# Editing a minibinder against pike galectin

The target is galectin from the northern pike, Esox lucius.

Target sequence: MTITVKGMVKPNAKKFALNLSKGNDIALHVNPRFDEMGKKTIVCNSMIGGRWGKEERHNTYFPFIQGNPFEMKIMCTDMEFKVAVNNIQFIDFKNRIHDLASIKMLDVHCDITLTSVDIISI

Starting binder sequence: GPEPYLLIYWADGKMYVVLFFLGVNHSMAILFTIPVKGFSKEEKEKLEEEYIKLFLEEAKKLGIEVESAELKREKDEKGNDVLILRLKEKEN

A model of the two together, with the target as the first chain:
């Protein structure tokens, strides 16, 4: 299953978060931060039983540009999530919840606006 | 601007459903994957009607006052069926 998300980064964006969730558990949390101690960083995690897991930080590639549109593709398997932005895959995140059929919500908070969310069978 | 929509996509013996809603600081999609291998045309149409009803019910819960709805049926490049239902909100 591949989820395609299209949106726009706000001109003065400071951060945003995208969540793939099963109820109160978050299978994939993707959190771009535009200025964390002067650096652009993407933090990925999961939340299971109300507890955050181990953070996975990505400091070497930041594809989100303030004021610009983006296209994110999330390739979901039982084992992992693969995230691409503007056709460049740069995140592999282990699926810590072993039941993909239970993931029922995608939401986005803070400094982007979404224009579409689509599902494409591969 | 972007509007709330329902998307139904029929591929590989599955029905994929997206309910997409917009908020001021929060956007969300509710996602369903339903196995439909061996379903008749009539059974698929009944499922479609169920998810259209669900979409309208969720829109009402979110306080969306609907002026009109536009339904489009398309095919993707592989010939898979796509239904898109877009809501236009009332302006005050």
């Amino acid at each position: 299953m591949t989820i395609t998300v299209k949106g726009m980064v706000k001109p003065n964006a400071k951060k945003f978060a995208l969540n793939l969730s099963k109820g109160n558990d978050i299978a994939l949390h993707v959190n771009p931060r535009f200025d964390e101690m002067g650096k652009k960083t993407i933090v990925c995690n999961s939340m299971i039983g109300g507890r955050w897991g181990k953070e996975e930080r990505h400091n070497t590639y930041f594809p989100f540009i303030q004021g610009n549109p983006f296209e994110m593709k999330i390739m979901c398997t039982d084992m992992e999530f693969k995230v691409a932005v503007n056709n460049i895959q740069f995140i592999d995140f282990k699926n810590r919840i072993h039941d993909l059929a239970s993931i029922k919500m995608l939401d986005v908070h803070c400094d982007i606006t979404l224009t579409s969310v689509d599902i494409i069978s591969i | 601007g972007p509007e709330p929509y329902l998307l139904i996509y029929w591929a590989d013996g599955k029905m994929y459903v997206v309910l997409f809603f917009l908020g001021v600081n929060h956007s969300m999609a509710i996602l369903f994957t339903i196995p439909v291998k061996g379903f008749s045309k009539e059974e698929k149409e009944k499922l479609e009607e169920e998810y259209i009803k669900l979409f309208l019910e969720e829109a009402k819960k979110l306080g969306i006052e609907v002026e009109s709805a536009e339904l489009k049926r398309e095919k993707d490049e592989k010939g898979n069926d796509v239904l898109i239902l877009r809501l236009k909100e009332k302006e005050n």

All structures and binding outcomes here are computational predictions, and none has been measured.

## The binder strands facing target Ile119

The first trial makes the edit Y16F in the starting design, our initial baseline. Binder Tyr16, on the second strand, rests against target Ile119 and Ser121. The edit is expected to reduce affinity sharply and is dropped. The variant cannot be placed reliably on the target. Only a hydroxyl is gone, which suggests that the ring's polar tip matters, though the starting contacts do not explain so large a loss.

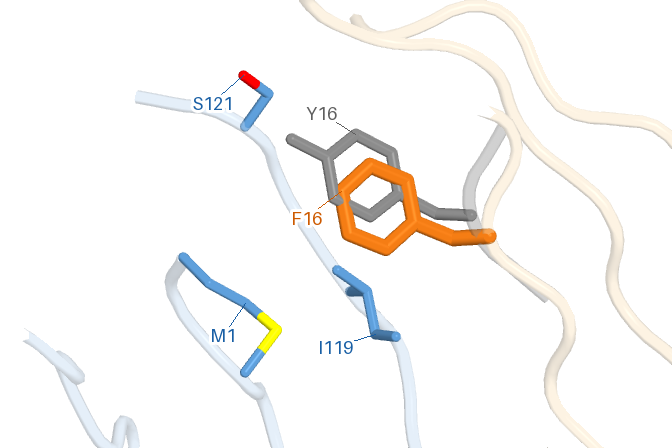
Y16F laid onto the baseline pose near target Met1, Ile119 and Ser121, with the old side chain gray, the new one orange and target residues blue. Here and below, any dashes link polar atoms that lie close in one sampled model; the text follows the consensus of the predictions, so the two can differ.

Along the same strand, V18T replaces a binder valine that touches target Val117 and Ile119. Predicted affinity is about the same, so the baseline stands. Threonine only grazes those residues, and binder His26 loses its packing against target Asp107. Threonine's valine-like shape may be why it is tolerated.

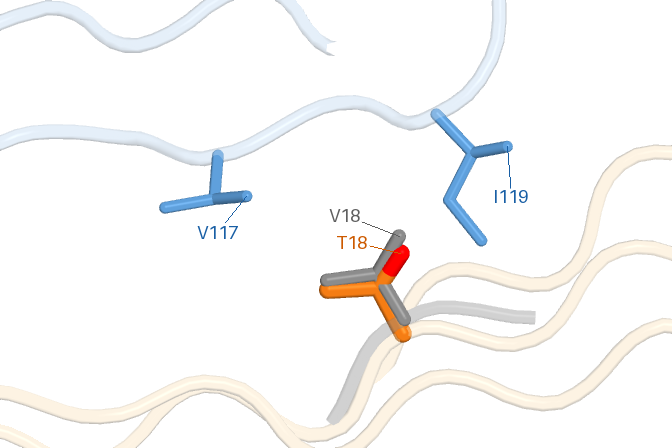
V18T beside target Val117 and Ile119.

On the third strand, L31D changes a leucine that packs against target Lys104 and Ile119 and shares a backbone hydrogen bond with that lysine. A large reduction in affinity is expected, and leucine stays. No dependable bound structure emerges, plausibly because burying a charged aspartate against nonpolar atoms strips away its water without supplying a new partner.

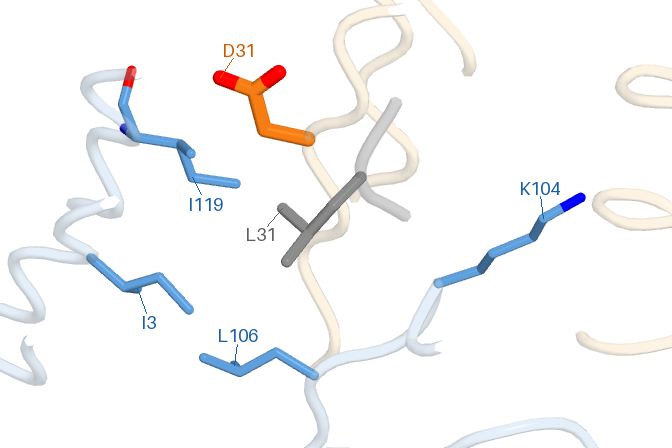
L31D among target Ile3, Lys104, Leu106 and Ile119.

The next trial, Y9R, moves to the first strand, where binder Tyr9 leans on target Ile120. The edit is expected to enhance affinity and joins the baseline. Arginine retains that contact, forms a salt bridge with target Asp118 and hydrogen-bonds to the backbone of target Ile119. Binder Val18 also picks up contact with target Asp118. Arginine probably suits this spot because its long stem can pack while its positive tip reaches the acid.

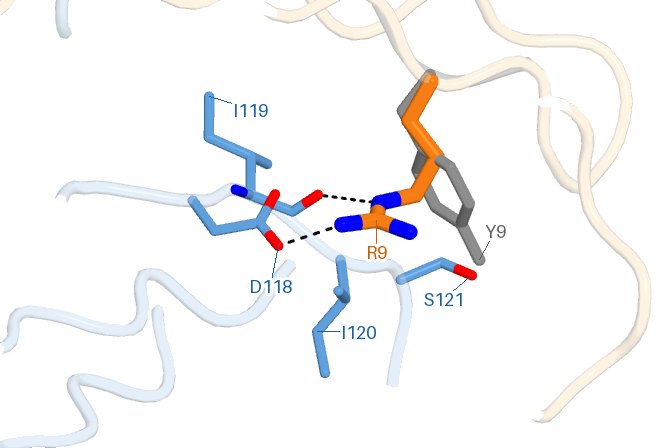
Y9R with target Asp118, Ile119, Ile120 and Ser121.

## The third strand and the loop before it

H26L replaces a binder histidine that hydrogen-bonds to target Asp107 and lies against both it and target His109. Expected affinity falls steeply, and the edit is set aside. The binder adopts a different pose, in which the leucine just brushes target Ile119. Histidine's polar contact may help hold the strand in position, a job leucine cannot do.

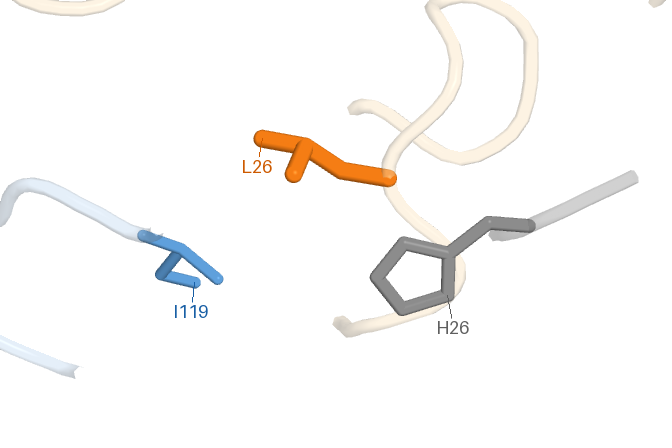
H26L near target Ile119, with the old binder laid onto the new pose.

A29P alters a binder alanine whose methyl group touches target Val117 and whose backbone hydrogen-bonds with that of target Leu106. This is expected to reduce affinity greatly, so alanine remains. The variant has no trustworthy placement. Proline lacks a backbone NH and fits poorly within a strand, so it likely disrupts the pairing between the two proteins.

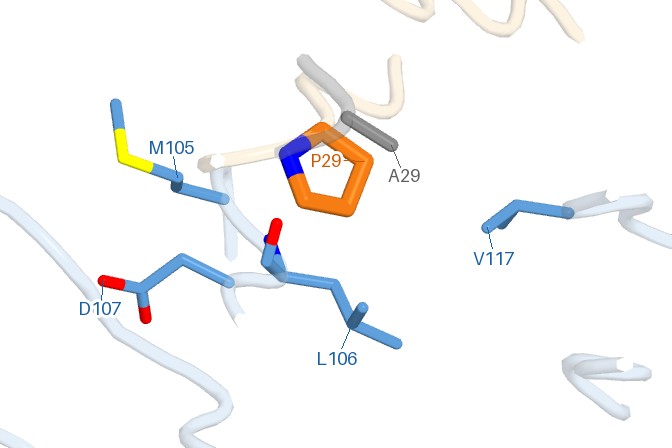
A29P laid onto the baseline pose beside target Met105, Leu106, Asp107 and Val117.

One trial combines V24E and I30L. Binder Val24, in the loop, has no consistent target contact, while binder Ile30 only skims target Lys104. The pair is expected to enhance affinity, and both are carried forward. The backbone of binder Glu24 hydrogen-bonds to target Lys10, and binder Leu30 settles against target Met105. The loop bond, the nonpolar packing or both could be responsible.

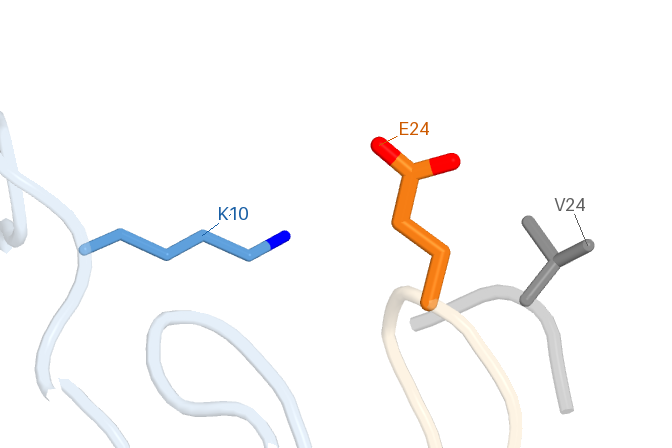
V24E beside target Lys10.

L22P changes another binder loop residue with no lasting hold on the target. Enhanced affinity is predicted, making this the new baseline. The proline lightly brushes target Leu114, and binder Met28 gains contact with target Met105. With so little direct contact, proline may act by stiffening the loop in a useful shape.

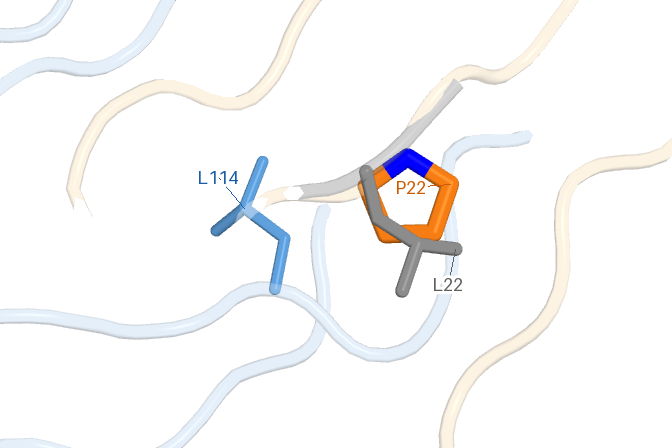
L22P near target Leu114.

A29R returns to the binder alanine that pairs with target Leu106 and touches target Val117. Affinity is expected to drop sharply, and the baseline is unchanged. Arginine keeps the backbone bond and contacts target Leu106, Leu114 and Val117, while binder Phe32 gains contact with target Lys104. However, binder Glu24, Ser27 and Met28 lose their respective contacts with target Lys10, Leu114 and Asp107. A bulky, charged group in this nonpolar space probably pushes its neighbors out of place.

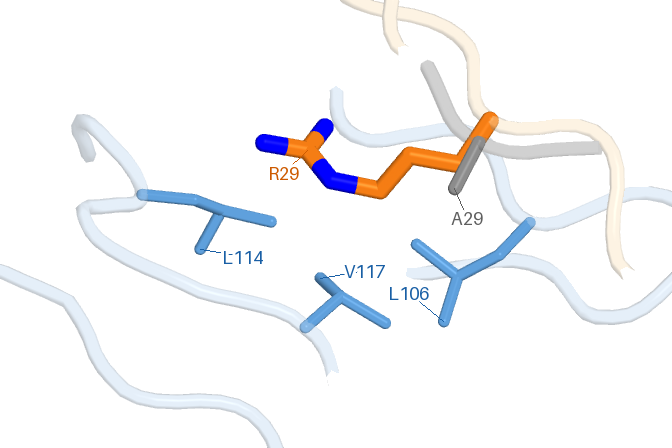
A29R among target Leu106, Leu114 and Val117.

## Along the target strand from Leu114 to Ile119

L7R replaces a leucine on the binder's first strand that lies against target Asp118. The edit is expected to reduce affinity severely and is discarded. No reliable complex is predicted, so contacts cannot explain the result. A nearby acid does not guarantee a salt bridge, and arginine may lack the room or the angle to form one here.

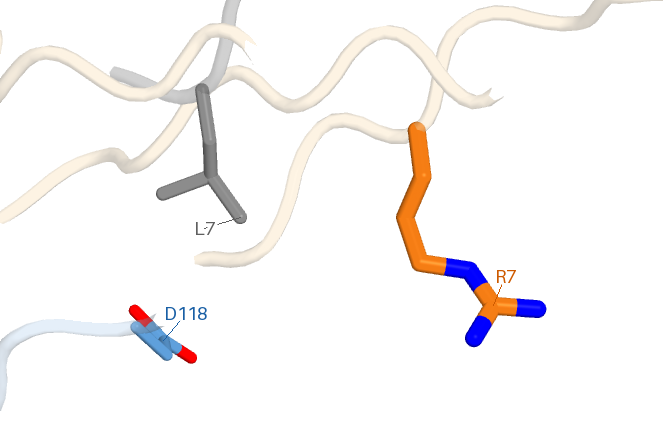
L7R laid onto the baseline pose beside target Asp118.

V18M and F32Y come together. Binder Val18 now touches target Val117, Asp118 and Ile119, while binder Phe32 scarcely reaches that isoleucine. Reduced affinity is expected, and neither is kept. Methionine packs only against target Val117, tyrosine finds no steady partner, and binder Met28 loses target Asp107. A compact, branched side chain may fit binder position 18 better, but the two edits' effects cannot be separated.

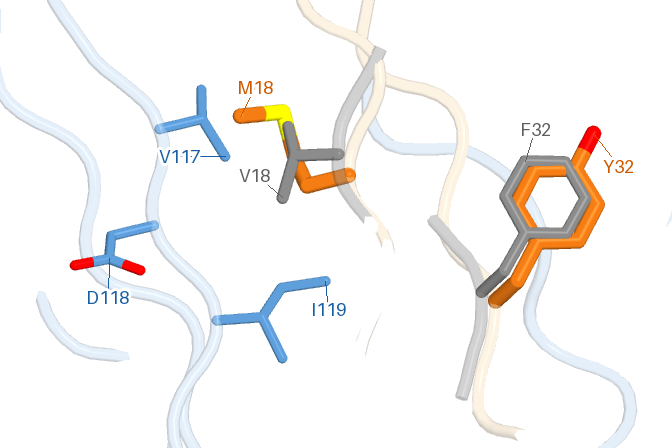
V18M and F32Y with target Val117, Asp118 and Ile119.

F20H swaps the ring of binder Phe20, which reaches from the second strand across target Leu114, Thr115, Ser116 and Val117. The swap is expected to reduce affinity, so phenylalanine stays. Histidine loses target Thr115 but keeps the rest. Its smaller, more polar ring likely covers this patch less well.

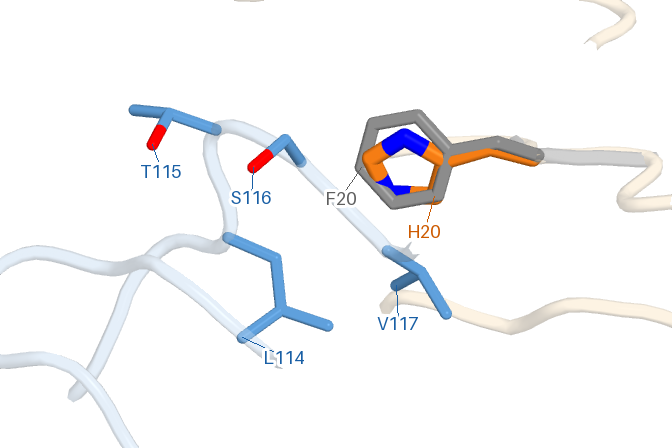
F20H over target Leu114, Thr115, Ser116 and Val117.

## The edges of the interface

E24Q removes the charge from binder Glu24, whose backbone bonds to target Lys10. Expected affinity hardly moves, and the baseline keeps glutamate. Glutamine makes the same backbone bond, suggesting that the negative charge contributes little.

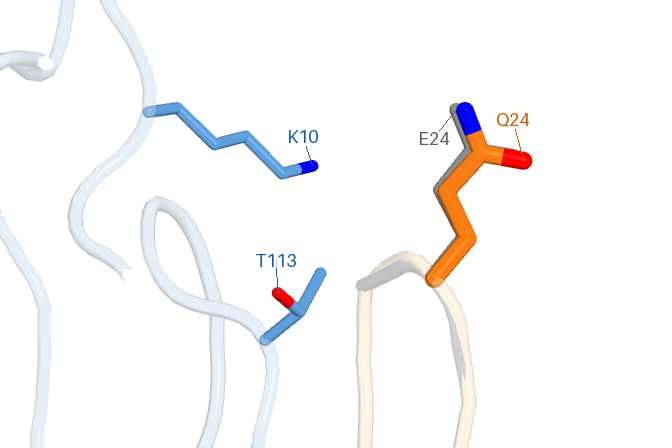
E24Q near target Lys10 and Thr113.

Y5H and Y16W replace two binder tyrosines. The first touches target Ser116 and hydrogen-bonds to the backbone of target Val117. The second packs against target Ile119 and Ser121 and, in this baseline, hydrogen-bonds to that serine. Together they are expected to reduce affinity, and both are left out. Histidine preserves the old contacts and adds packing against target Val117. Tryptophan keeps its packing and reaches target Met1 but loses the hydrogen bond. That loss would fit a role for the hydroxyl, as Y16F suggests, although Y5H may also contribute.

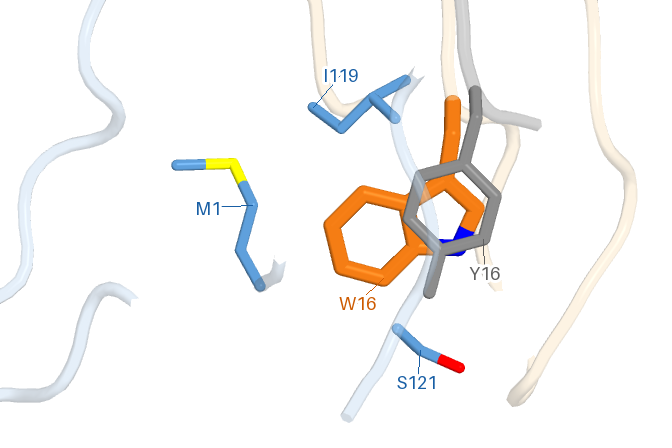
Y16W beside target Met1, Ile119 and Ser121.

D12N and N25F both sit in binder loops. Binder Asp12 grazes target Ser121, while binder Asn25 hydrogen-bonds to target Lys10 and pairs backbones with target Cys110. Affinity is predicted to hold roughly level, and neither edit is adopted. Binder Asn12 gains a hydrogen bond to target Ser121, and binder Phe25 keeps the backbone pairing but loses the bond to the lysine. The changes may cancel, or each may matter little.

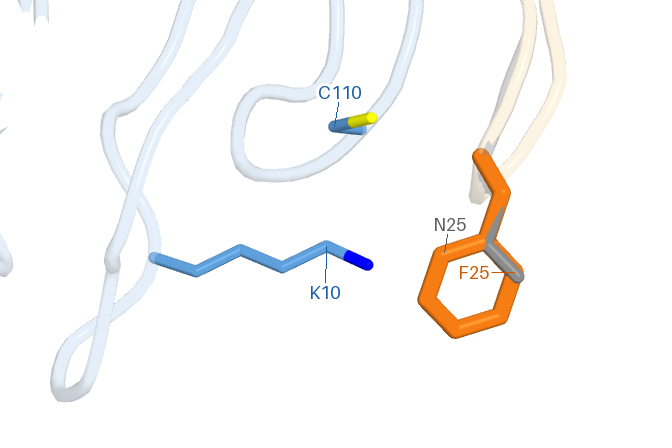
N25F with target Lys10 and Cys110.

## The patch around target Leu114 and Val117

F20N puts asparagine in place of the binder ring spanning target Leu114 through Val117. This is expected to reduce affinity greatly and is not retained. Asparagine makes only glancing contact along that stretch. The loss exceeds that with histidine, consistent with a need for a broad, nonpolar surface.

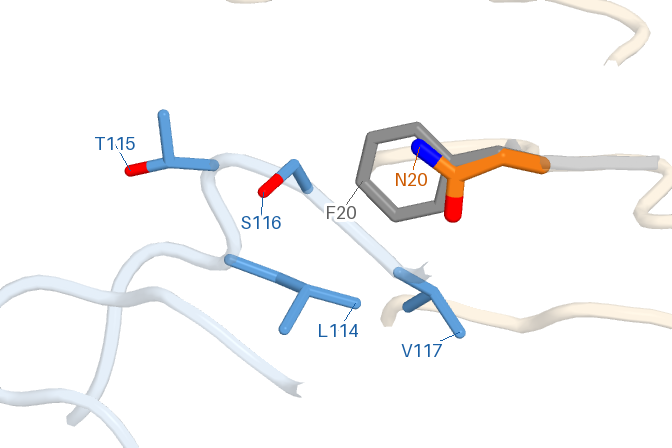
F20N over target Leu114, Thr115, Ser116 and Val117.

F20Y and A29G edit that same ring and the binder alanine that shares target Val117 with it. A steep reduction in affinity is expected, so the baseline stands. Tyrosine hydrogen-bonds to the backbone of target Leu114 and packs against target Leu114 and Val117, but gives up target Thr115 and Ser116. Glycine keeps its backbone bond with target Leu106 but no longer touches target Val117. Binder Asn25 also loses target Lys10, and binder Met28 loses target Asp107. The added hydroxyl may shift the ring, and the missing methyl may leave a gap, but this trial isolates neither.

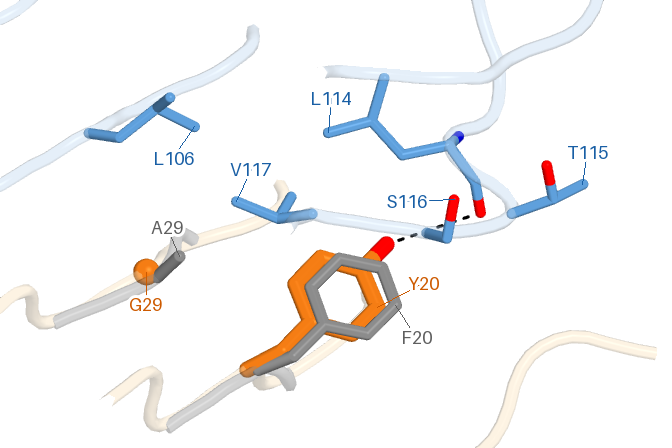
F20Y and A29G with target Leu106, Leu114, Thr115, Ser116 and Val117.

## The whole interface

The best design of the series carries Y9R, L22P, V24E and I30L. Together these are expected to enhance affinity greatly over the start, and the interface is predicted with confidence.

Final binder sequence: GPEPYLLIRWADGKMYVVLFFPGENHSMALLFTIPVKGFSKEEKEKLEEEYIKLFLEEAKKLGIEVESAELKREKDEKGNDVLILRLKEKEN

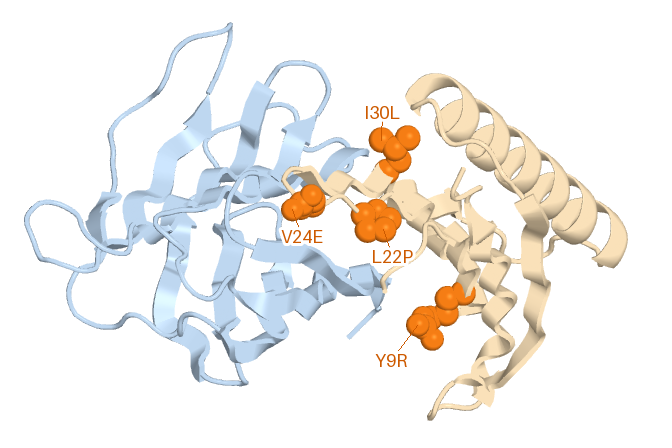
The final complex, with the target pale blue, the binder pale orange and side chains that differ from the start as orange spheres.

The predictions favor a binder that pairs its backbone with the target's, joining binder positions 25, 27, 29 and 31 to target Cys110, Val108, Leu106 and Lys104. Nonpolar side chains then cover target Leu114, Val117 and Ile119. On the binder, that means phenylalanine at 20, a small alanine at 29, leucine at 31 and a compact valine at 18, where threonine is also tolerated.

Around this core, they favor binder Arg9 for a salt bridge to target Asp118, binder Tyr16 beside target Ser121, and binder His26 near target Asp107 and His109. Proline suits the binder loop at 22. Binder Glu24 and Leu30 are favored as a pair, though the glutamate's charge appears dispensable.

On the binder, the predictions argue against arginine at 7 or 29, aspartate at 31, proline at 29 in the pairing strand, and smaller polar residues at 20. They also disfavor removing the hydroxyl at 16 or trading the histidine at 26 for leucine.